# Nanobody design against Tetrahymena dynein light chain Tctex-type 1

The target was dynein light chain Tctex-type 1 from Tetrahymena thermophila.

Target sequence: MGDTDKEYISEEVQKAIDDSVKQVFGIKDDSSQVTITYNKDKVNLWTQQIIDYTIRGLNKLGKHFKYCVTAILQQTNHAGISVQITAYQDTNTDGSLIQCYEINDIYAIVSVFAMAV

Starting nanobody, numbered sequentially along the chain: QVQLQESGGGLVQAGGSLKLSCTASGLAFDDYAMGWFRQIARKKREFVASISIGGSYTNYLDSVKGRFIISRDDAKNTLYLQMNSLKPEDTAVYYCAAAKYVGADLREEDVDYWGQGTQVTVSS

Structure prediction before any mutation:
């Protein structure tokens, strides 16, 4: 167990989020035709799945962090949205990331805050 | 080489139970959503049940809800289908399926790997 087990690396977190979003929306590659559109009866499930898959991917890194993951799925209607995240943290060890995805008529906004422990 | 091998099929009387197993090799089983499909003779293969990566989310064909229970054991690379209160219309070849990129519902076109199938026959 080396010093890198507590090092925040944004690329690893971004990959965990990217993979989770692709898995939930069925995106196999960049050329995939995604037919999913906003569905009020399914959006809570998709939101929970994105969070669960993101946490699972982060835990597979084997690093000593506690993670807070949030996700927002919004139907696009050309009204803007602004999402920000902050915390009292140790800036030498901790990190955060927000990723935004537009998939058909869905905005997916996923955030991770990682606090070294 | 990825292989999915089903077992546990057979002949059972109506009202009876069977438990199907599907053992996976050659893939990182815990990275895949898993499911069961069935094919009644000369008909399209139909979705029966699915279970998410990690096992927290399940979905069922309406006609099997409350009778069938899908589960997974990632330590054994094995998928299960407990089939209770079986009816003659459940007679089919049951296929194990693995899919990594699953949208809202597990669809046949999303499946990356298929098993060879196991026959389930329910007599009246």
């Amino acid at each position: 167990m080396g010093d890198t087990d507590k090092e925040y690396i944004s690329e690893e977190v971004q990959k965990a989020i990217d993979d989770s979003v692709k898995q939930v929306f069925g995106i196999k590659d960049d050329s995939s035709q995604v037919t999913i559109t906003y569905n009020k009866d399914k959006v809570n499930l998709w939101t929970q799945q994105i969070i669960d898959y993101t946490i699972r991917g982060l835990n597979k890194l084997g690093k000593h962090f506690k993670y807070c993951v949030t996700a927002i799925l919004q139907q696009t209607n050309h009204a803007g949205i602004s999402v920000q995240i902050t915390a009292y943290q140790d800036t030498n060890t901790d990190g955060s990331l927000i990723q935004c995805y537009e998939i058909n008529d869905i905005y997916a906004i996923v955030s991770v805050f990682a606090m070294a422990v | 080489q990825v292989q999915l091998q089903e077992s546990g099929g057979g002949l059972v009387q109506a009202g009876g139970s069977l438990k199907l197993s599907c053992t996976a090799s050659g893939l990182a089983f815990d990275d895949y959503a898993m499911g069961w499909f069935r094919q009644i003779a000369r008909k399209k293969r139909e979705f029966v049940a699915s279970i998410s990566i990690g096992g927290s989310y399940t979905n069922y064909l309406d006609s099997v809800k409350g009778r069938f229970i899908i589960s997974r054991d990632d330590a054994k690379n094995t998928l299960y289908l407990q089939m209770n209160s079986l009816k003659p219309e459940d007679t089919a070849v049951y296929y194990c399926a693995a899919a990594k990129y699953v949208g809202a519902d597990l669809r046949e076109e999303d499946v990356d790997y298929w098993g060879q199938g196991t026959q389930v026959t329910v007599s009246s």

All structures and binding outcomes here are predictions from modeled interfaces, not measurements.

## 1. Asp30Arg + Asp110Val

With Asp30Arg + Asp110Val, predicted affinity fell, and the candidate could not be placed reliably on the target. In the parent sequence, Asp30 in CDR1 formed a salt bridge with target Lys60 and a backbone hydrogen bond to target Arg56, while Asp110 in CDR3 grazed target Lys28. Both swaps removed negative charge near basic residues, and arginine may have added repulsion. Neither was kept.

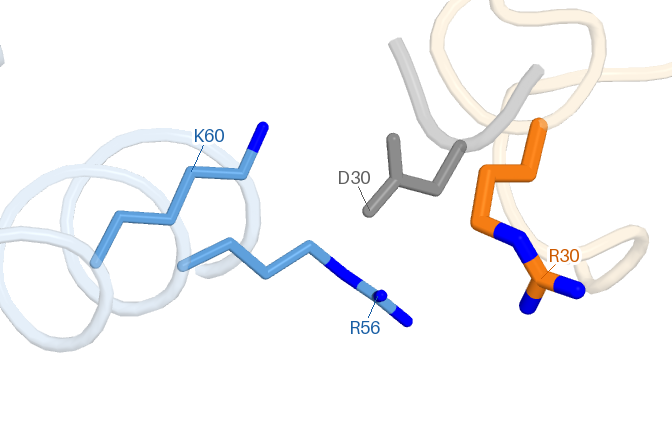
Asp30Arg beside target Arg56 and Lys60, with the old side chain in gray, the new one in orange and target residues in blue. Dashes in these pictures mark polar contacts in a single prediction; the text goes by what most predictions agree on, which may be fewer bonds.

## 2. Tyr57Ile + Gly103Arg

Tyr57Ile + Gly103Arg scored far below the parent sequence and was dropped. Tyr57 in CDR2 had rested against target Leu45, Gln48, Gln49 and Asp52, hydrogen bonding to Asp52 and the Gln48 backbone. Gly103 in CDR3 had lightly contacted target Gln23 through Gly26, and Ile36. The candidate's binding mode was uncertain, but isoleucine lacks tyrosine's ring and hydroxyl, and arginine may not have fitted the space glycine occupied.

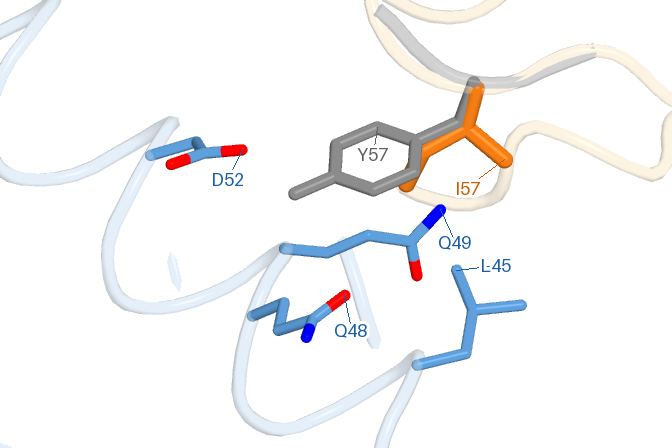
Tyr57Ile laid onto the earlier design's pose, with target Leu45, Gln48, Gln49 and Asp52.

## 3. Ser52Met

Ser52Met raised predicted affinity and became the parent sequence. The CDR2 serine had only brushed target Tyr53, whereas methionine also reached target Gln49. Meanwhile, binder Tyr57 lost its packing against target Gln48 and Asp52 and its hydrogen bond to the Gln48 backbone. The longer, nonpolar side chain may have filled space at the interface, though these contacts alone did not explain the gain.

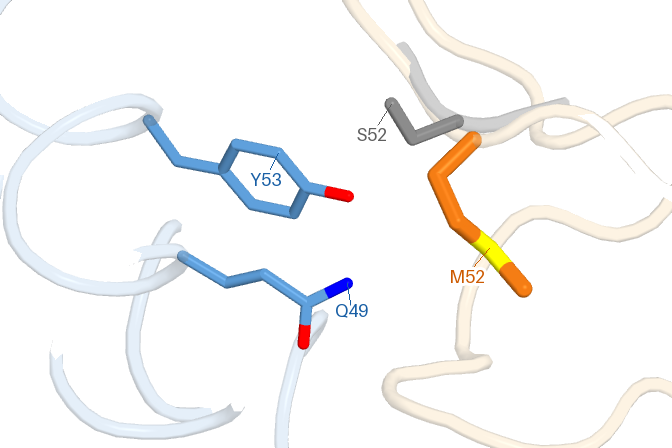
Ser52Met with target Gln49 and Tyr53.

## 4. Met52Ser + Tyr101Leu

Predicted affinity fell sharply with Met52Ser + Tyr101Leu, and the parent sequence stayed. The first swap undid the preceding gain. The second removed a CDR3 ring that lay across target Lys22, Gln23, Gly26, Ile27 and Lys28, where a helix runs into a loop. No dependable complex emerged. Since the starting design had formed an interface with Ser52, suspicion fell mainly on leucine, which lacks tyrosine's broad, flat face.

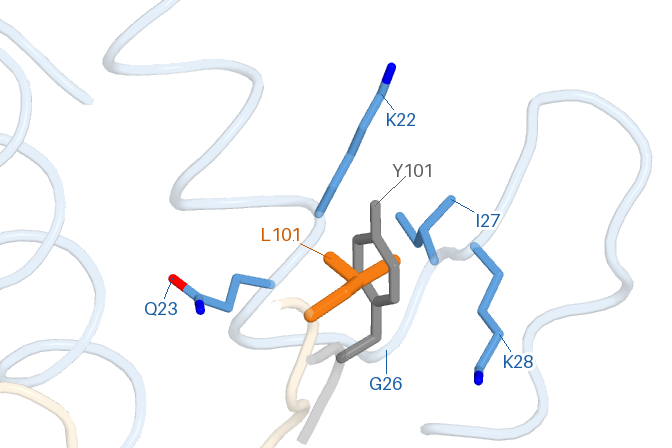
Tyr101Leu with target Lys22, Gln23, Gly26, Ile27 and Lys28.

## 5. Ile53Pro + Tyr101Ile

The candidate carrying Ile53Pro + Tyr101Ile scored far below the parent sequence and was set aside, its placement unresolved. Ile53 in CDR2 had supplied nonpolar contact with target Tyr53 and Arg56. Proline is shorter and restricts the backbone, so it may have reshaped that loop. Isoleucine at binder position 101 may have covered too little of the target's Lys22 to Lys28 stretch. Either swap could have caused the fall.

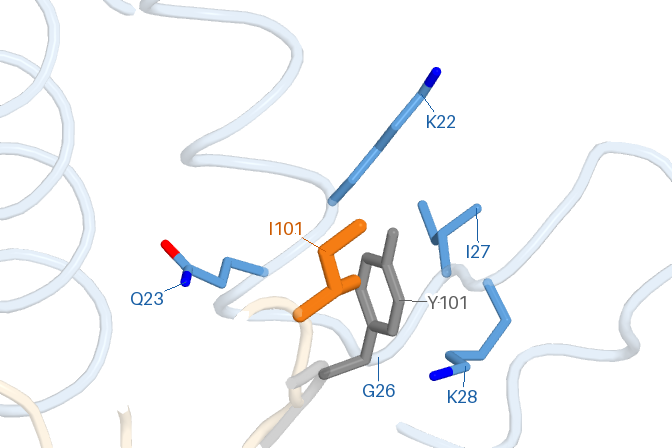
Tyr101Ile with target Lys22, Gln23, Gly26, Ile27 and Lys28.

## 6. Ala33Ser + Ser56Lys

Ala33Ser + Ser56Lys scored above the parent sequence, and both swaps were carried forward. Neither original residue had made consistent contact with the target. Ser33 in CDR1 now grazed target Tyr53, and Lys56 in CDR2 formed a salt bridge with target Asp52. Pairing a long, positive side chain with an acidic helix residue was a plausible source of the gain, although neither swap was tested alone.

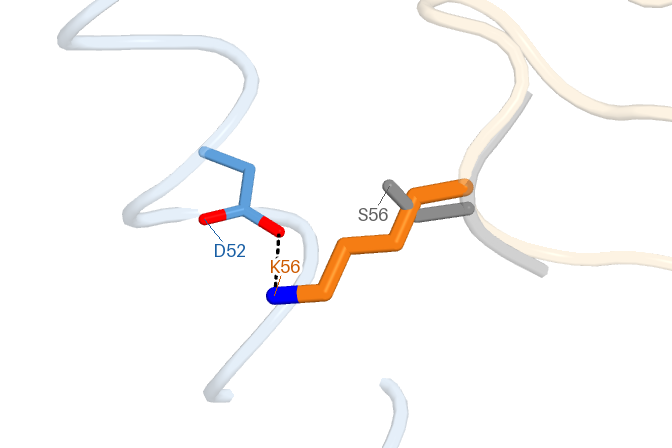
Ser56Lys with target Asp52.

## 7. Asp30Glu + Ile53Lys

Asp30Glu + Ile53Lys brought a large fall in predicted affinity and was not retained. The model could not settle on a binding mode. Glutamate preserved the charge that binder Asp30 had offered target Lys60, but with a longer reach. Lysine replaced the nonpolar contact of binder Ile53 with target Tyr53 and Arg56. A positive charge beside that arginine may have been repelled, though the two swaps' effects could not be separated.

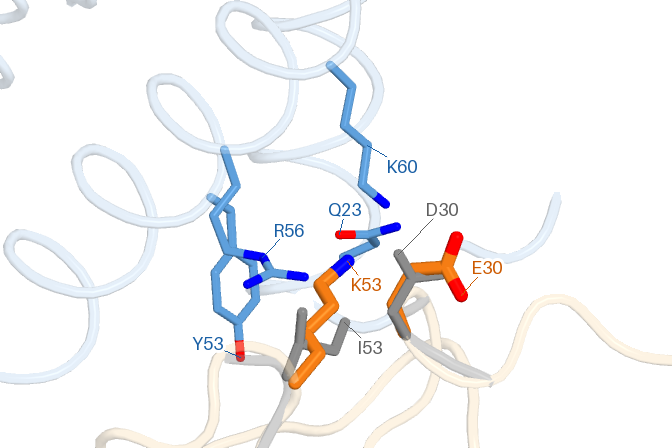
Ile53Lys and Asp30Glu laid onto the earlier design's pose, with target Gln23, Tyr53, Arg56 and Lys60.

## 8. Tyr57Ala + Tyr101Asn

After Tyr57Ala + Tyr101Asn, predicted affinity fell steeply, leaving the parent sequence unchanged. Binder Tyr57 had contacted target Leu45 and Gln49 and hydrogen bonded to target Asp52, while binder Tyr101 had covered the patch around target Gly26. Replacing both rings with small side chains probably removed much of the contact surface, consistent with the lack of a credible modeled complex.

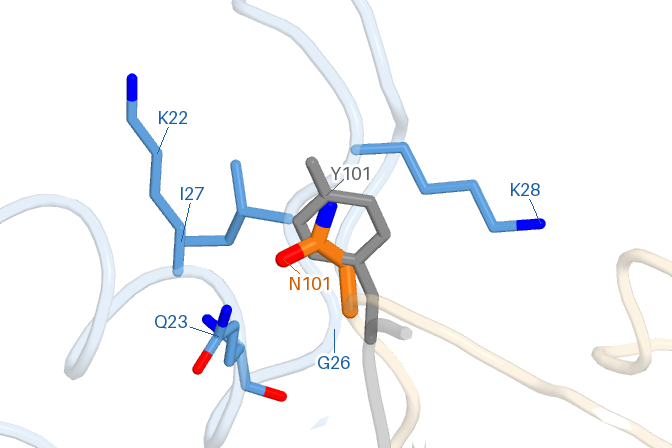
Tyr101Asn laid onto the earlier design's pose, with target Lys22, Gln23, Gly26, Ile27 and Lys28.

## 9. Asp30Ala + Val102Leu

Asp30Ala + Val102Leu scored far below the parent sequence and was discarded. Ala30 lost the aspartate's links to target Arg56 and Lys60. In CDR3, Val102 had shared a backbone hydrogen bond with target Gln23, but Leu102 only skimmed Gln23 and Gly26. Neighboring Gly103 also lost its backbone hydrogen bonds to target Val24 and Gln49, and new packing between binder Tyr57 and target Tyr53 did not compensate. The pattern suggested that the CDR3 backbone had shifted out of position.

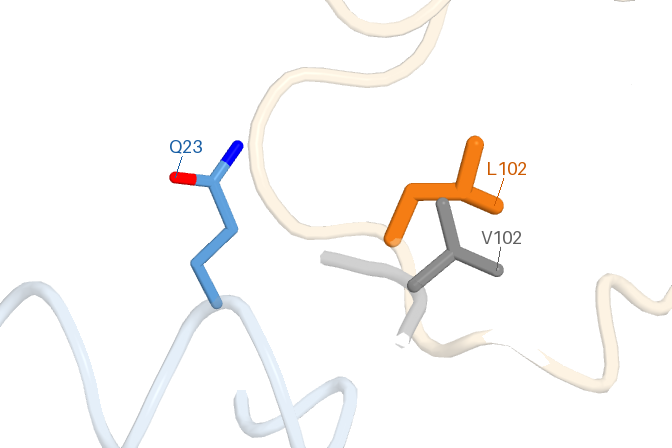
Val102Leu with target Gln23.

## 10. Tyr101Val + Asp105Pro

Predicted affinity dropped far below that of the parent sequence with Tyr101Val + Asp105Pro, so neither swap was kept. The candidate had no well-defined position on the target. Valine was probably too small to span the patch under binder Tyr101. Proline removed the charge behind the salt bridge from binder Asp105 to target Lys42, and may also have distorted CDR3.

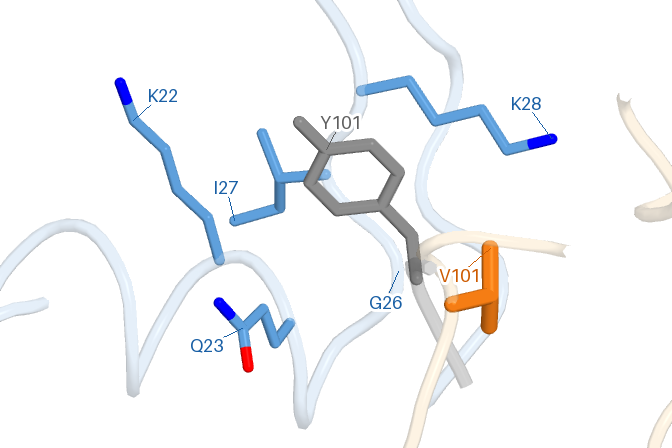
Tyr101Val with target Lys22, Gln23, Gly26, Ile27 and Lys28.

## 11. Arg107Glu

Arg107Glu left predicted affinity essentially level, and the parent sequence kept its arginine. Neither side chain at this CDR3 position made persistent contact with the target, which probably explained why even a charge reversal mattered so little.

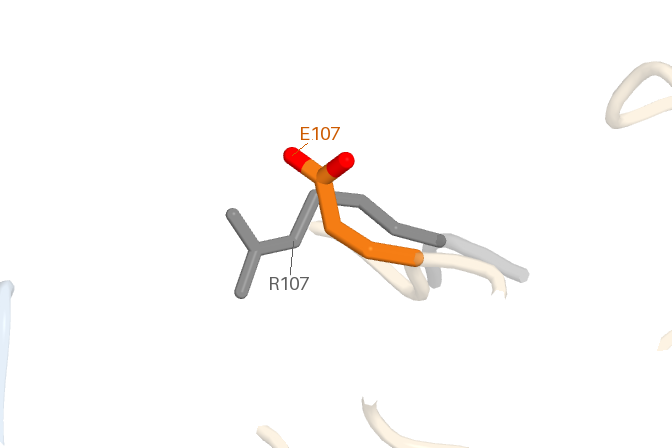
Arg107Glu, with no target residue close enough to be drawn.

## 12. Tyr57His + Ala104Tyr

Tyr57His + Ala104Tyr lowered predicted affinity greatly and was rejected. Histidine offered a smaller, more polar ring where binder Tyr57 had met target Leu45, Gln49 and Asp52. Ala104 in CDR3 had by now settled against target Lys42, where tyrosine may have been too bulky or rigid. With no trustworthy structure for the candidate, both explanations remained tentative.

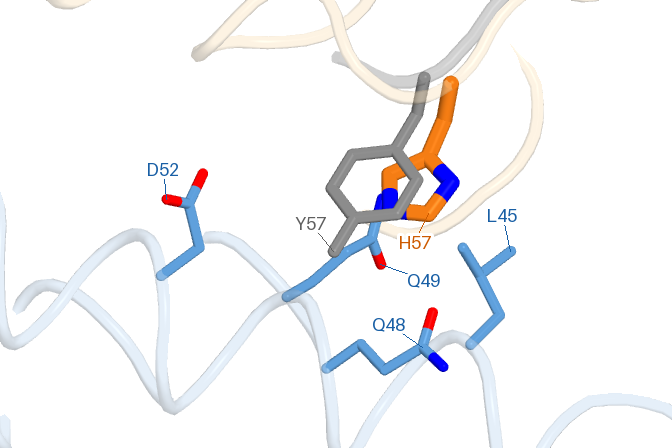
Tyr57His with target Leu45, Gln48, Gln49 and Asp52.

## 13. Tyr57Trp + Arg107Glu

Predicted affinity rose with Tyr57Trp + Arg107Glu, which became the parent sequence. Trp57 gave up the tyrosine's hydrogen bond to target Asp52 but lay against target Leu45, Gln48, Gln49 and Asp52. Binder Lys56 also gained packing against target Asp52. Glu107 remained out of steady contact and had been neutral alone, so tryptophan was the likely contributor. Broad coverage of this helix appeared to matter more than the hydroxyl.

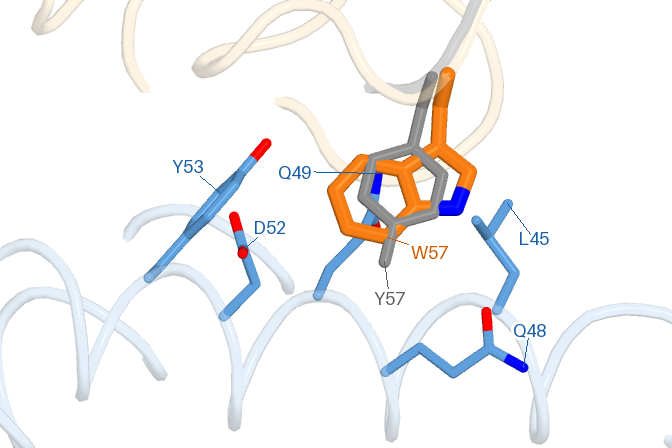
Tyr57Trp with target Leu45, Gln48, Gln49, Asp52 and Tyr53.

## 14. Lys100Asn

Lys100Asn scored below the parent sequence, so lysine stayed. Both side chains at this CDR3 position made only glancing contact with target Gln23, leaving the fall unexplained by the contacts. An indirect effect on the loop's shape was possible.

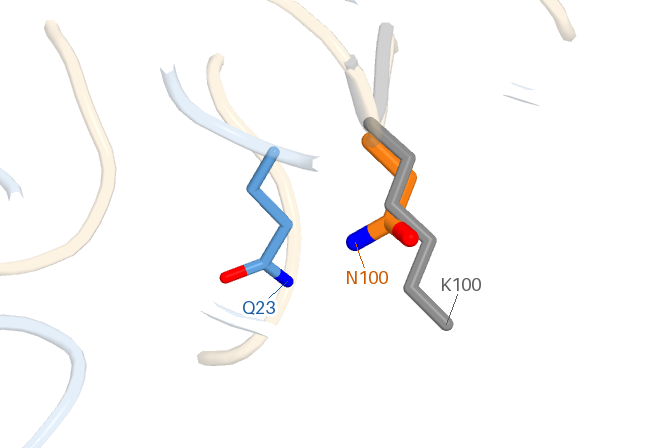
Lys100Asn with target Gln23.

## 15. Asp30Gln + Ala104Leu

Asp30Gln + Ala104Leu scored about even with the parent sequence and was not adopted. Gln30 lost the salt bridge to target Lys60 and the backbone hydrogen bond to target Arg56, which it now only brushed. Leu104 kept the alanine's contact with target Lys42 and added target Leu45, Trp46 and Gln49, while binder Trp57 lost its contact with Leu45. The added nonpolar packing may have offset these losses.

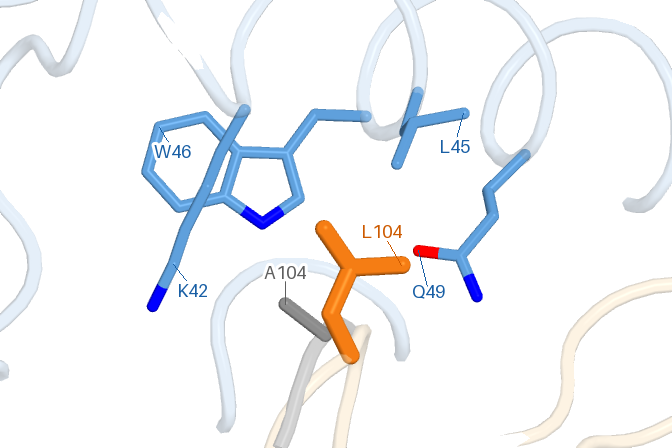
Ala104Leu with target Lys42, Leu45, Trp46 and Gln49.

## The best design and what the target favored

Candidate 13 was the best overall, carrying Ala33Ser + Ser52Met + Ser56Lys + Tyr57Trp + Arg107Glu. Its predicted affinity was far above that of the starting design, and its interface was modeled with confidence.

Final sequence: QVQLQESGGGLVQAGGSLKLSCTASGLAFDDYSMGWFRQIARKKREFVASIMIGGKWTNYLDSVKGRFIISRDDAKNTLYLQMNSLKPEDTAVYYCAAAKYVGADLEEEDVDYWGQGTQVTVSS

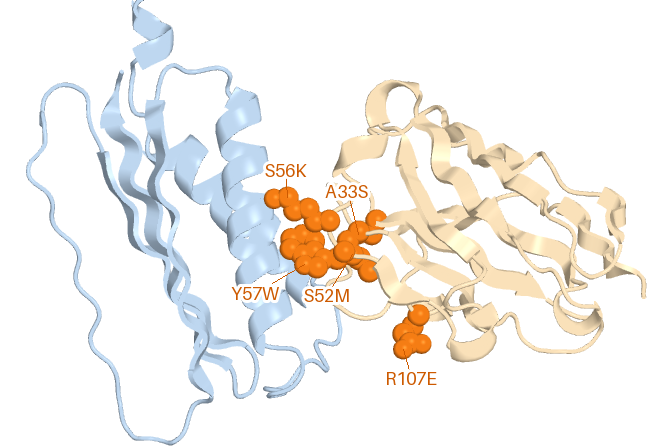
The whole final complex, with the target in pale blue, the binder in pale orange and side chains that differ from the start as orange spheres.

The predictions favored large aromatic side chains at two binder positions: Trp57 along the target helix from Leu45 to Asp52, and Tyr101 across the patch from Lys22 to Lys28. Every candidate with a smaller residue at either position fared far worse, although each carried a second swap. Nonpolar residues suited the area around target Tyr53, with binder Ile53 against it and Met52 nearby.

Favored designs also paired opposite charges. Binder Asp30 and Asp31 met target Lys60, Asp105 met target Lys42, Asp112 met target Lys28, and Lys56 met target Asp52. Binder Val102 and Gly103 provided backbone hydrogen bonds to target Gln23, Val24 and Gln49, which argued for leaving that part of CDR3 intact, along with Lys100. Binder position 107 accepted either charge, and leucine at 104 was tolerated in a candidate that also lost Asp30.

On evidence from paired swaps, the predictions discouraged shrinking the aromatic residues, placing positive charge near target Arg56 and Lys60, enlarging binder residues 102 or 103, and introducing proline at binder positions 53 or 105.